# Designing a nanobody against a DUF2922 protein

The target is a DUF2922 domain-containing protein from Thermanaerovibrio.

Target sequence: MKTLRMEFSTVEGKKYSVSLPYAKDDLTEAQVRPVMELMVQKGFLAAPVNGVSGCSLVGREVNRLF

Starting nanobody (both chains are numbered sequentially, not by an antibody scheme): QVQLVESGGGLVQAGGSLKVSCAASGRTSSIFATAWFRQAPGKEREFVSGILWTGMTLYADSVKGRFTISRDNTKNTVSLQMDSLKPEDTAVYYCAAVVRPRGSMDDVDSYEYWGQGTQVTVSS

Predicted structure:
Amino acid sequence: MKTLRMEFSTVEGKKYSVSLPYAKDDLTEAQVRPVMELMVQKGFLAAPVNGVSGCSLVGREVNRLF
Amino acid sequence: QVQLVESGGGLVQAGGSLKVSCAASGRTSSIFATAWFRQAPGKEREFVSGILWTGMTLYADSVKGRFTISRDNTKNTVSLQMDSLKPEDTAVYYCAAVVRPRGSMDDVDSYEYWGQGTQVTVSS
């Protein structure tokens, strides 16, 4: 099991992240990106966010998905 | 604002089952995640299980396969079905929720709203 780290950029250029522990090892960009865009759209984020900036599966290795 | 009230705790013998429930009220449509944490005497509060607004579920390794988290959106209730209980599961179980998440969803500090807790005791 790995941790999914979702990164967003703020309008001030700072980074903002939310992580989901116990994530499946085989998650793909196609599965994750729409969820992250929906998070922005629904206003779940604590800061003014202008978009998604990346995501990673983190364990002993970091696997950058985009 | 969100309010959380747990129920369903009690005394059960090892190998038994118990269901705890968390009723949410207030601005429940804004909840990103609801989770169960537990705290045994002398230990820190630890993550047990969570459910995201999408329905995605998370389980700590120590409970995976034995516990099942579920949500009833019509009743605004999140429940934790606990099977194959062990004495080590004895703890106060807390319901927690977050509207605007930051950090990891297994971290106590990531959650904004907390219930009062319900005692689960598993006897040998």

All structures and binding outcomes here are computed predictions, and none has been measured.

## The target's strand and neighboring helix

Problem: What does S104→H do in the binder's CDR3?

Solution: Predicted affinity is essentially unchanged, so the starting design remains the reference, the best design so far. Serine only grazes target S19 and P21. The larger histidine rests against S19, and binder M105 gains contact with target V18, but the extra packing brings no clear advantage.

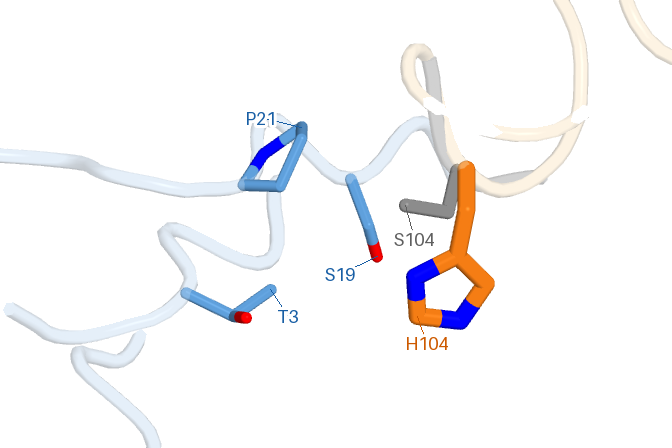
S104→H beside target T3, S19 and P21, with the old side chain in gray, the new one in orange and target residues in blue. The close-ups each come from a single predicted structure, whose polar contacts are dashed; the text goes by what most predictions agree on, which may be fewer bonds.

Problem: How does the binder respond to F32→L in CDR1?

Solution: It is predicted to bind far worse, and the mutation is dropped. The phenylalanine lies against target V18, M39 and F44, a hydrophobic patch drawn from a strand, a helix and a loop. With leucine, the binder cannot be placed reliably. Leucine is also hydrophobic, so the size and flat shape of the ring probably matter.

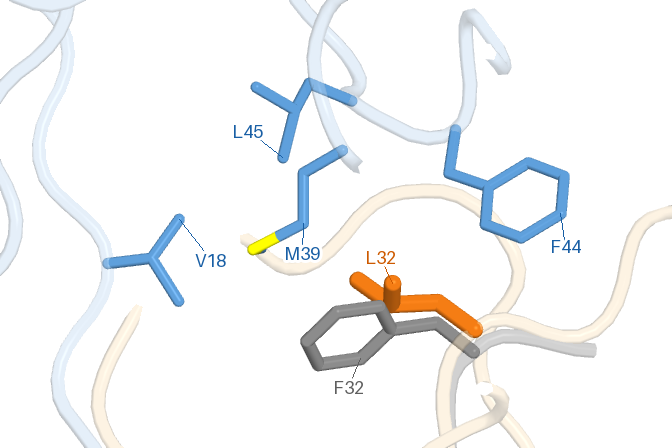
F32→L with target V18, M39, F44 and L45.

Problem: What about I31→M, one position earlier in the binder?

Solution: The variant is predicted to bind about as well as the reference, which stays. Either side chain only brushes target F44, so the swap probably has little to act on.

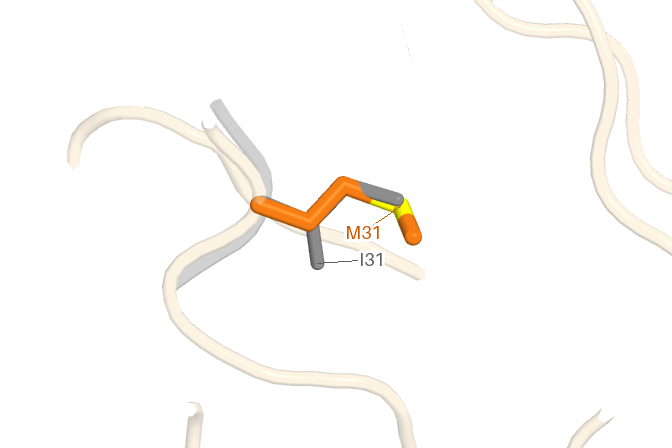
I31→M, with no target residue near enough to be drawn.

Problem: What follows from F32→P + D106→S, in CDR1 and CDR3?

Solution: Predicted affinity decreases, and neither mutation is kept. The variant has no dependable pose. It gives up the ring that covers target V18, M39 and F44 and shortens the side chain against target P21. Proline also restricts the backbone. The earlier leucine result makes position 32 a suspect, though serine may contribute.

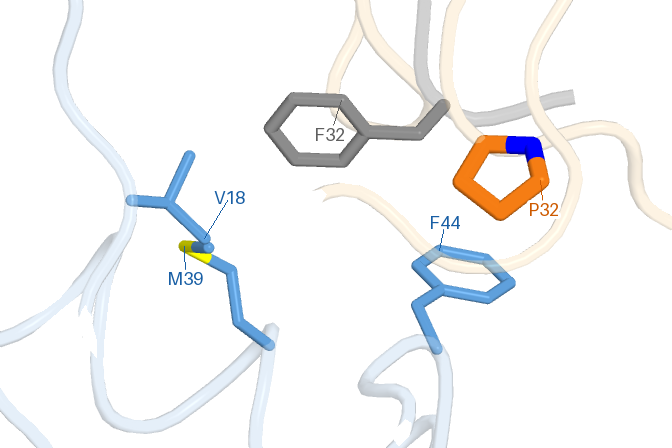
F32→P with target V18, M39 and F44.

Problem: How does M56→F + V99→P + G103→I + D106→Y fare?

Solution: The combination is expected to hurt greatly, and the reference stands. In the reference, binder M56 touches target L20, V99 skims F44, and D106 meets P21. Binder G103 forms backbone hydrogen bonds with target S17 and S19. Added bulk or a stiffer CDR3 could disturb this pairing, but without a credible model of the complex no single mutation can be blamed.

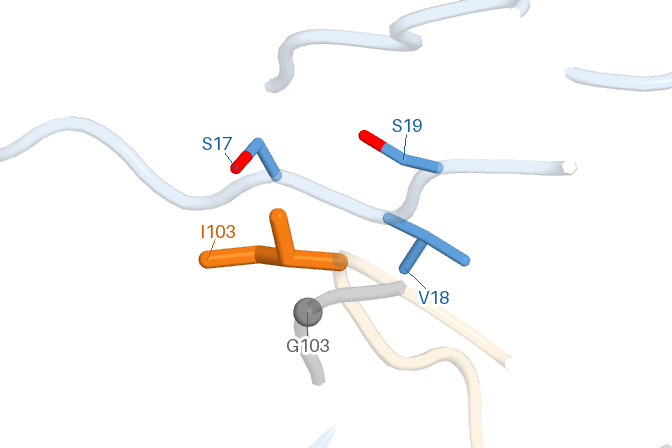
G103→I, overlaid on the earlier design's pose, with target S17, V18 and S19.

Problem: What happens with F32→L + V99→A?

Solution: Predicted affinity falls sharply, and the pair is discarded. Again the binder finds no convincing position. F32→L alone has the same effect, so losing the ring against target V18, M39 and F44 is explanation enough. Trimming binder V99, which hardly reaches target F44, does not compensate.

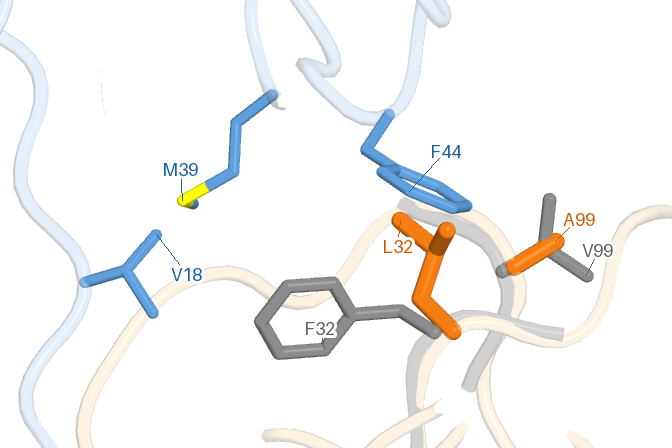
F32→L + V99→A, overlaid on the earlier design's pose, with target V18, M39 and F44.

## Around the target's F44 loop and S19

Problem: What is the effect of Y59→V + R100→H, in CDR2 and CDR3?

Solution: Predicted affinity increases, and this variant becomes the reference. Binder R100 lies along target F44, L45 and A46. Histidine keeps F44 and A46 and adds a hydrogen bond to the F44 backbone, suggesting that a compact polar ring suits this loop.

Binder position 59 is barely in reach of target Y22 with either residue. Elsewhere, binder W53 gains contact with target K42, and binder A60 with target Y22. Since the mutations arrive together, neither can take sole credit.

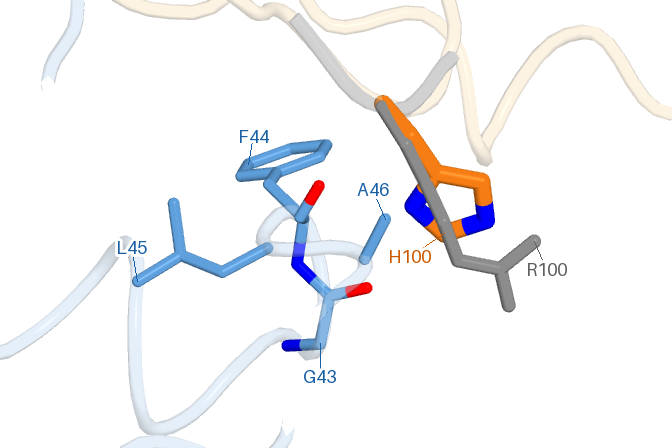
R100→H with target G43, F44, L45 and A46.

Problem: What does G103→R do in the middle of CDR3?

Solution: The variant is predicted to bind better and is adopted as the reference. Arginine retains the backbone hydrogen bond with target S19 but loses the one with S17, while binder F32 loses contact with target V18. These contacts do not explain the gain, although they show that pairing with S19 does not require glycine.

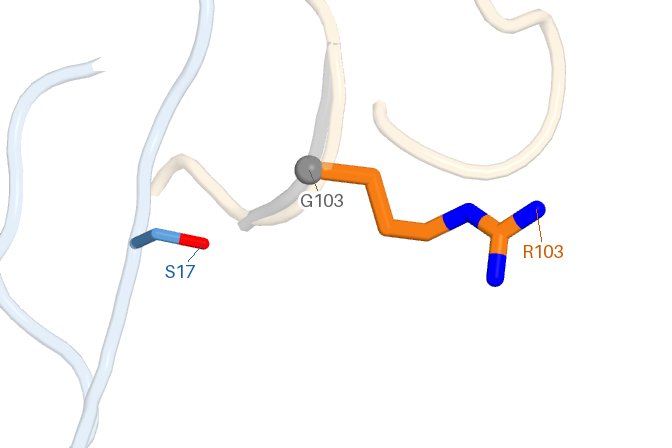
G103→R with target S17.

Problem: How does the binder take F32→Y + L52→R, in CDR1 and CDR2?

Solution: It is predicted to bind much worse, so both mutations are set aside. No trustworthy pose emerges. Tyrosine adds a hydroxyl to the ring that sits on target M39 and F44, and arginine brings a charge where binder L52 meets target L20. Burying a polar group without a partner is costly, and either mutation could incur that cost.

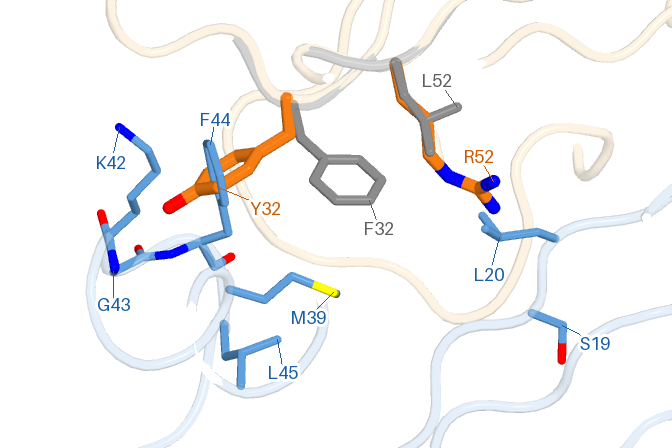
F32→Y + L52→R, overlaid on the earlier design's pose, with target S19, L20, M39, K42, G43, F44 and L45.

Problem: What comes of W53→S + V59→Y + H100→R + R103→G?

Solution: Predicted affinity drops steeply, and the reference is unchanged. The mutations at 59, 100 and 103 restore starting residues, so this variant is simply the starting design with W53→S. The starting design has a defined pose and this one does not, which points to the tryptophan. In the reference, binder W53 spans target V35, L38, M39, K42 and F44, a broad surface that serine is presumably too small and polar to cover.

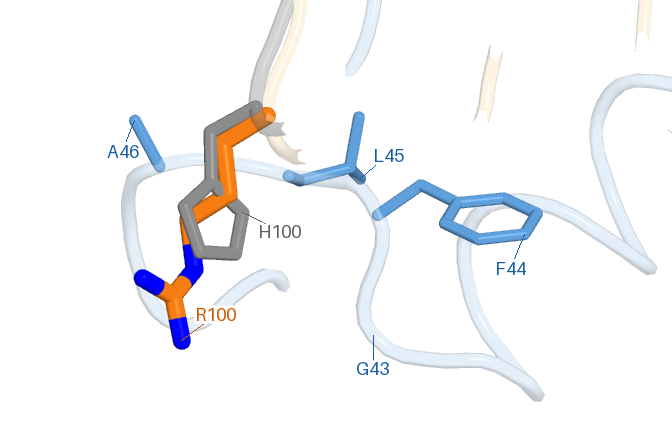
H100→R with target G43, F44, L45 and A46.

## CDR3 along the target surface

Problem: What does S104→H do now, next to binder R103?

Solution: This time it is expected to hurt, and it is not kept. As before, histidine packs against target S19 where serine made only light contact, and binder M105 reaches target V18. Binder R103 also gains a backbone hydrogen bond with target S17. These additions do not account for the decline. The mutation is neutral in the starting design, so its effect appears to depend on the surrounding sequence.

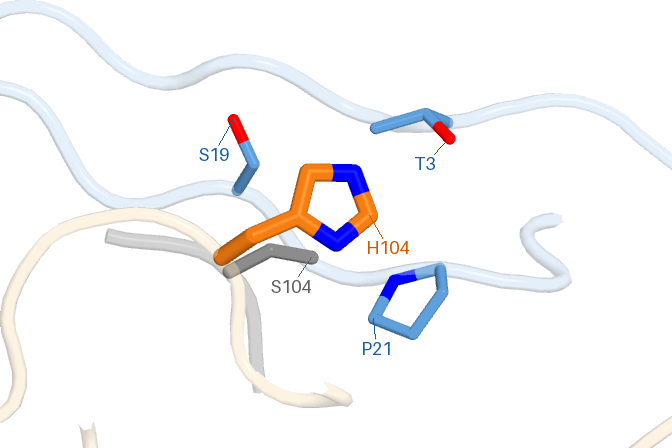
S104→H with target T3, S19 and P21.

Problem: What is the result of P101→A in CDR3?

Solution: Predicted affinity increases, making this variant the new reference. Alanine preserves proline's backbone hydrogen bond to target Y16 and its packing on V18. Packing against target F44 gives way to a hydrogen bond between the backbones. Unlike proline, alanine has a backbone NH to donate, which plausibly explains the benefit.

Binder H100 meanwhile gains contact with target L45 and loses its own hydrogen bond to F44. Binder W53 no longer touches target K42.

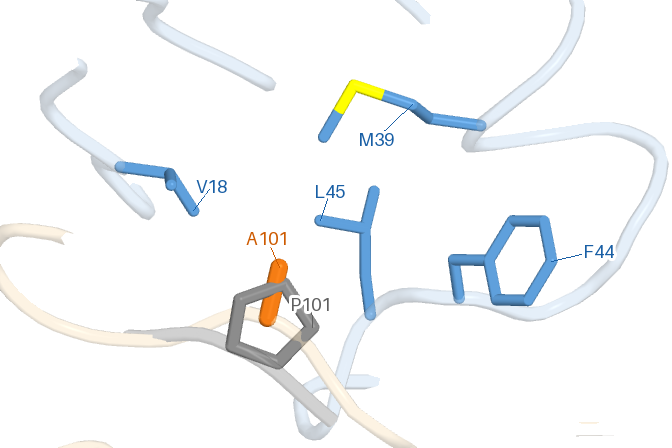
P101→A with target V18, M39, F44 and L45.

Problem: How does A101→T + R102→F + R103→A + D106→G perform?

Solution: It is predicted to bind far worse and is passed over. Binder A101 and R103 hydrogen-bond through their backbones to target Y16, F44 and S19. Binder R102 lightly touches target Y16 and V18, and D106 rests on P21. A branched threonine might crowd the loop, or glycine might loosen it, but the pose is too uncertain to separate these possibilities.

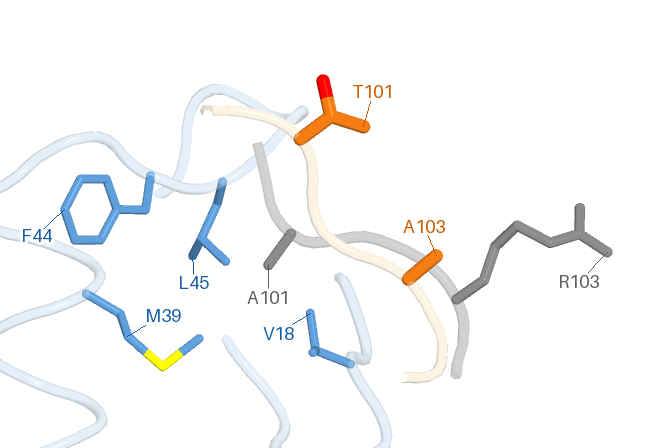
A101→T + R103→A with target V18, M39, F44 and L45.

Problem: Where does W53→N + H100→F lead?

Solution: Predicted affinity decreases greatly, so the reference holds. The modelled complex is unreliable. Asparagine removes the large ring from target V35, M39 and F44, echoing the serine result. Phenylalanine replaces binder H100 against target F44, L45 and A46 with a nonpolar ring, but its own effect cannot be read from this pair.

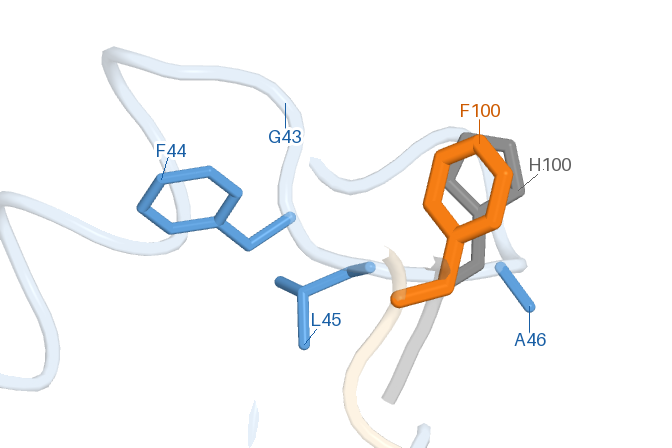
H100→F with target G43, F44, L45 and A46.

Problem: What happens with R103→G + S104→H + M105→L + D106→I?

Solution: The set is expected to help, and the whole variant becomes the reference. Binder G103 and L105 maintain the backbone hydrogen bonds with target S19, and leucine packs on L20 as methionine did. Binder H104 now hydrogen-bonds to target T3 and packs against T3, S19 and P21, well beyond serine's reach. Where aspartate touched only P21, binder I106 covers target M1, P21 and Y22, largely nonpolar surfaces that probably suit it better.

Binder A101 adds a backbone hydrogen bond with target A46, R102 packs on A46, and framework residue F47 reaches target P21. Binder M56 loses target L20, and H100 loses F44. Histidine at 104 brings no predicted gain alone, so the benefit may come from its new neighbors or from the combination.

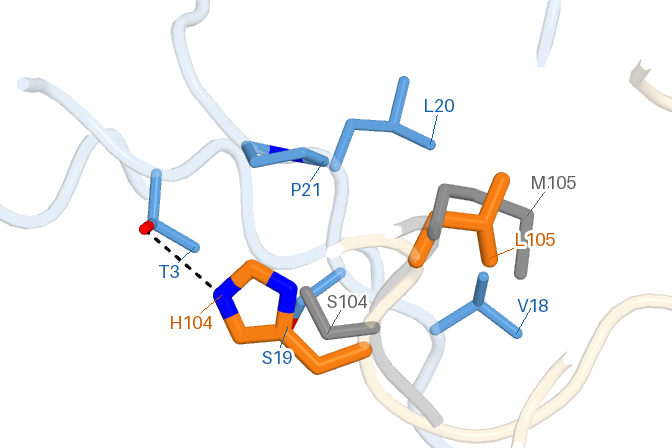
M105→L + S104→H with target T3, V18, S19, L20 and P21.

Problem: What does R102→L do in CDR3?

Solution: The variant is predicted to bind much worse, and arginine stays. Binder R102 packs only against target A46, yet with leucine no confident placement is found. So modest a contact does not explain the loss. Arginine's length or charge may support the loop's arrangement.

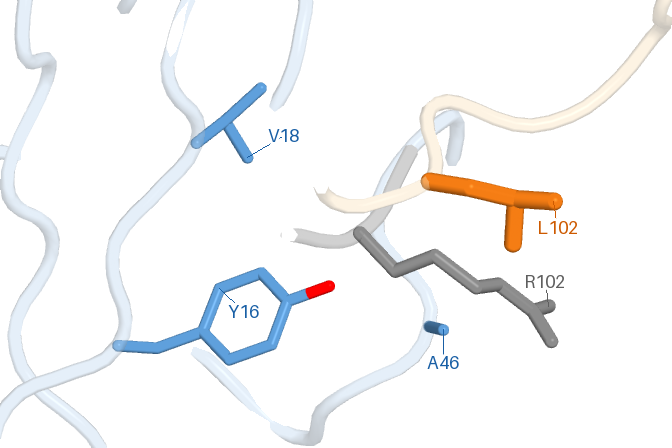
R102→L with target Y16, V18 and A46.

## The interface as a whole

The best design carries Y59→V + R100→H + P101→A + S104→H + M105→L + D106→I, with glycine restored at 103. It is predicted to bind far better than the starting nanobody, with a confidently modelled interface.

Final sequence: QVQLVESGGGLVQAGGSLKVSCAASGRTSSIFATAWFRQAPGKEREFVSGILWTGMTLVADSVKGRFTISRDNTKNTVSLQMDSLKPEDTAVYYCAAVVHARGHLIDVDSYEYWGQGTQVTVSS

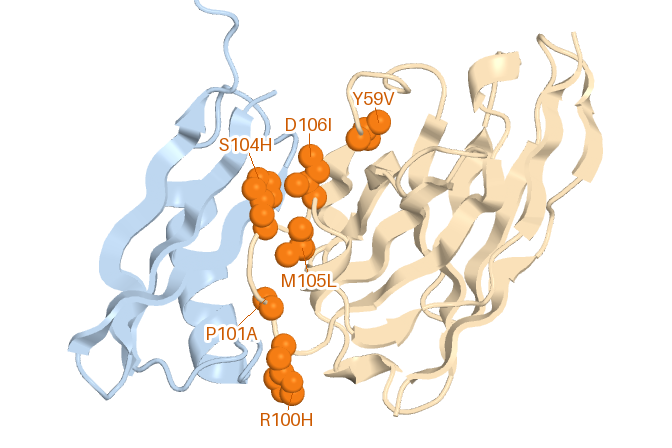
The final complex, with the target in pale blue, the binder in pale orange and side chains that differ from the start as orange spheres.

The predictions favor large aromatic side chains on the target's hydrophobic patch: binder F32 on M39 and F44, and binder W53 on V35, M39 and F44. They also favor a CDR3 whose backbone pairs with the target. Alanine at binder 101 bonds to target Y16, F44 and A46, while positions 103 and 105 bond to target S19. Glycine and arginine can both serve at 103.

Around target L20, P21 and Y22, the favored design places mostly nonpolar residues, including binder F47, L52, L58, L105 and I106. It has histidine at 104 facing target T3 and at 100 facing target L45 and A46, though both are favored only as parts of combinations.

The predictions argue against replacing binder F32, shrinking W53, returning proline to 101 or exchanging R102 for leucine. Charge at 52 is suspect but is not tested alone. Extra contacts are an unreliable guide to predicted affinity, so each CDR3 mutation is best judged together with its neighbors.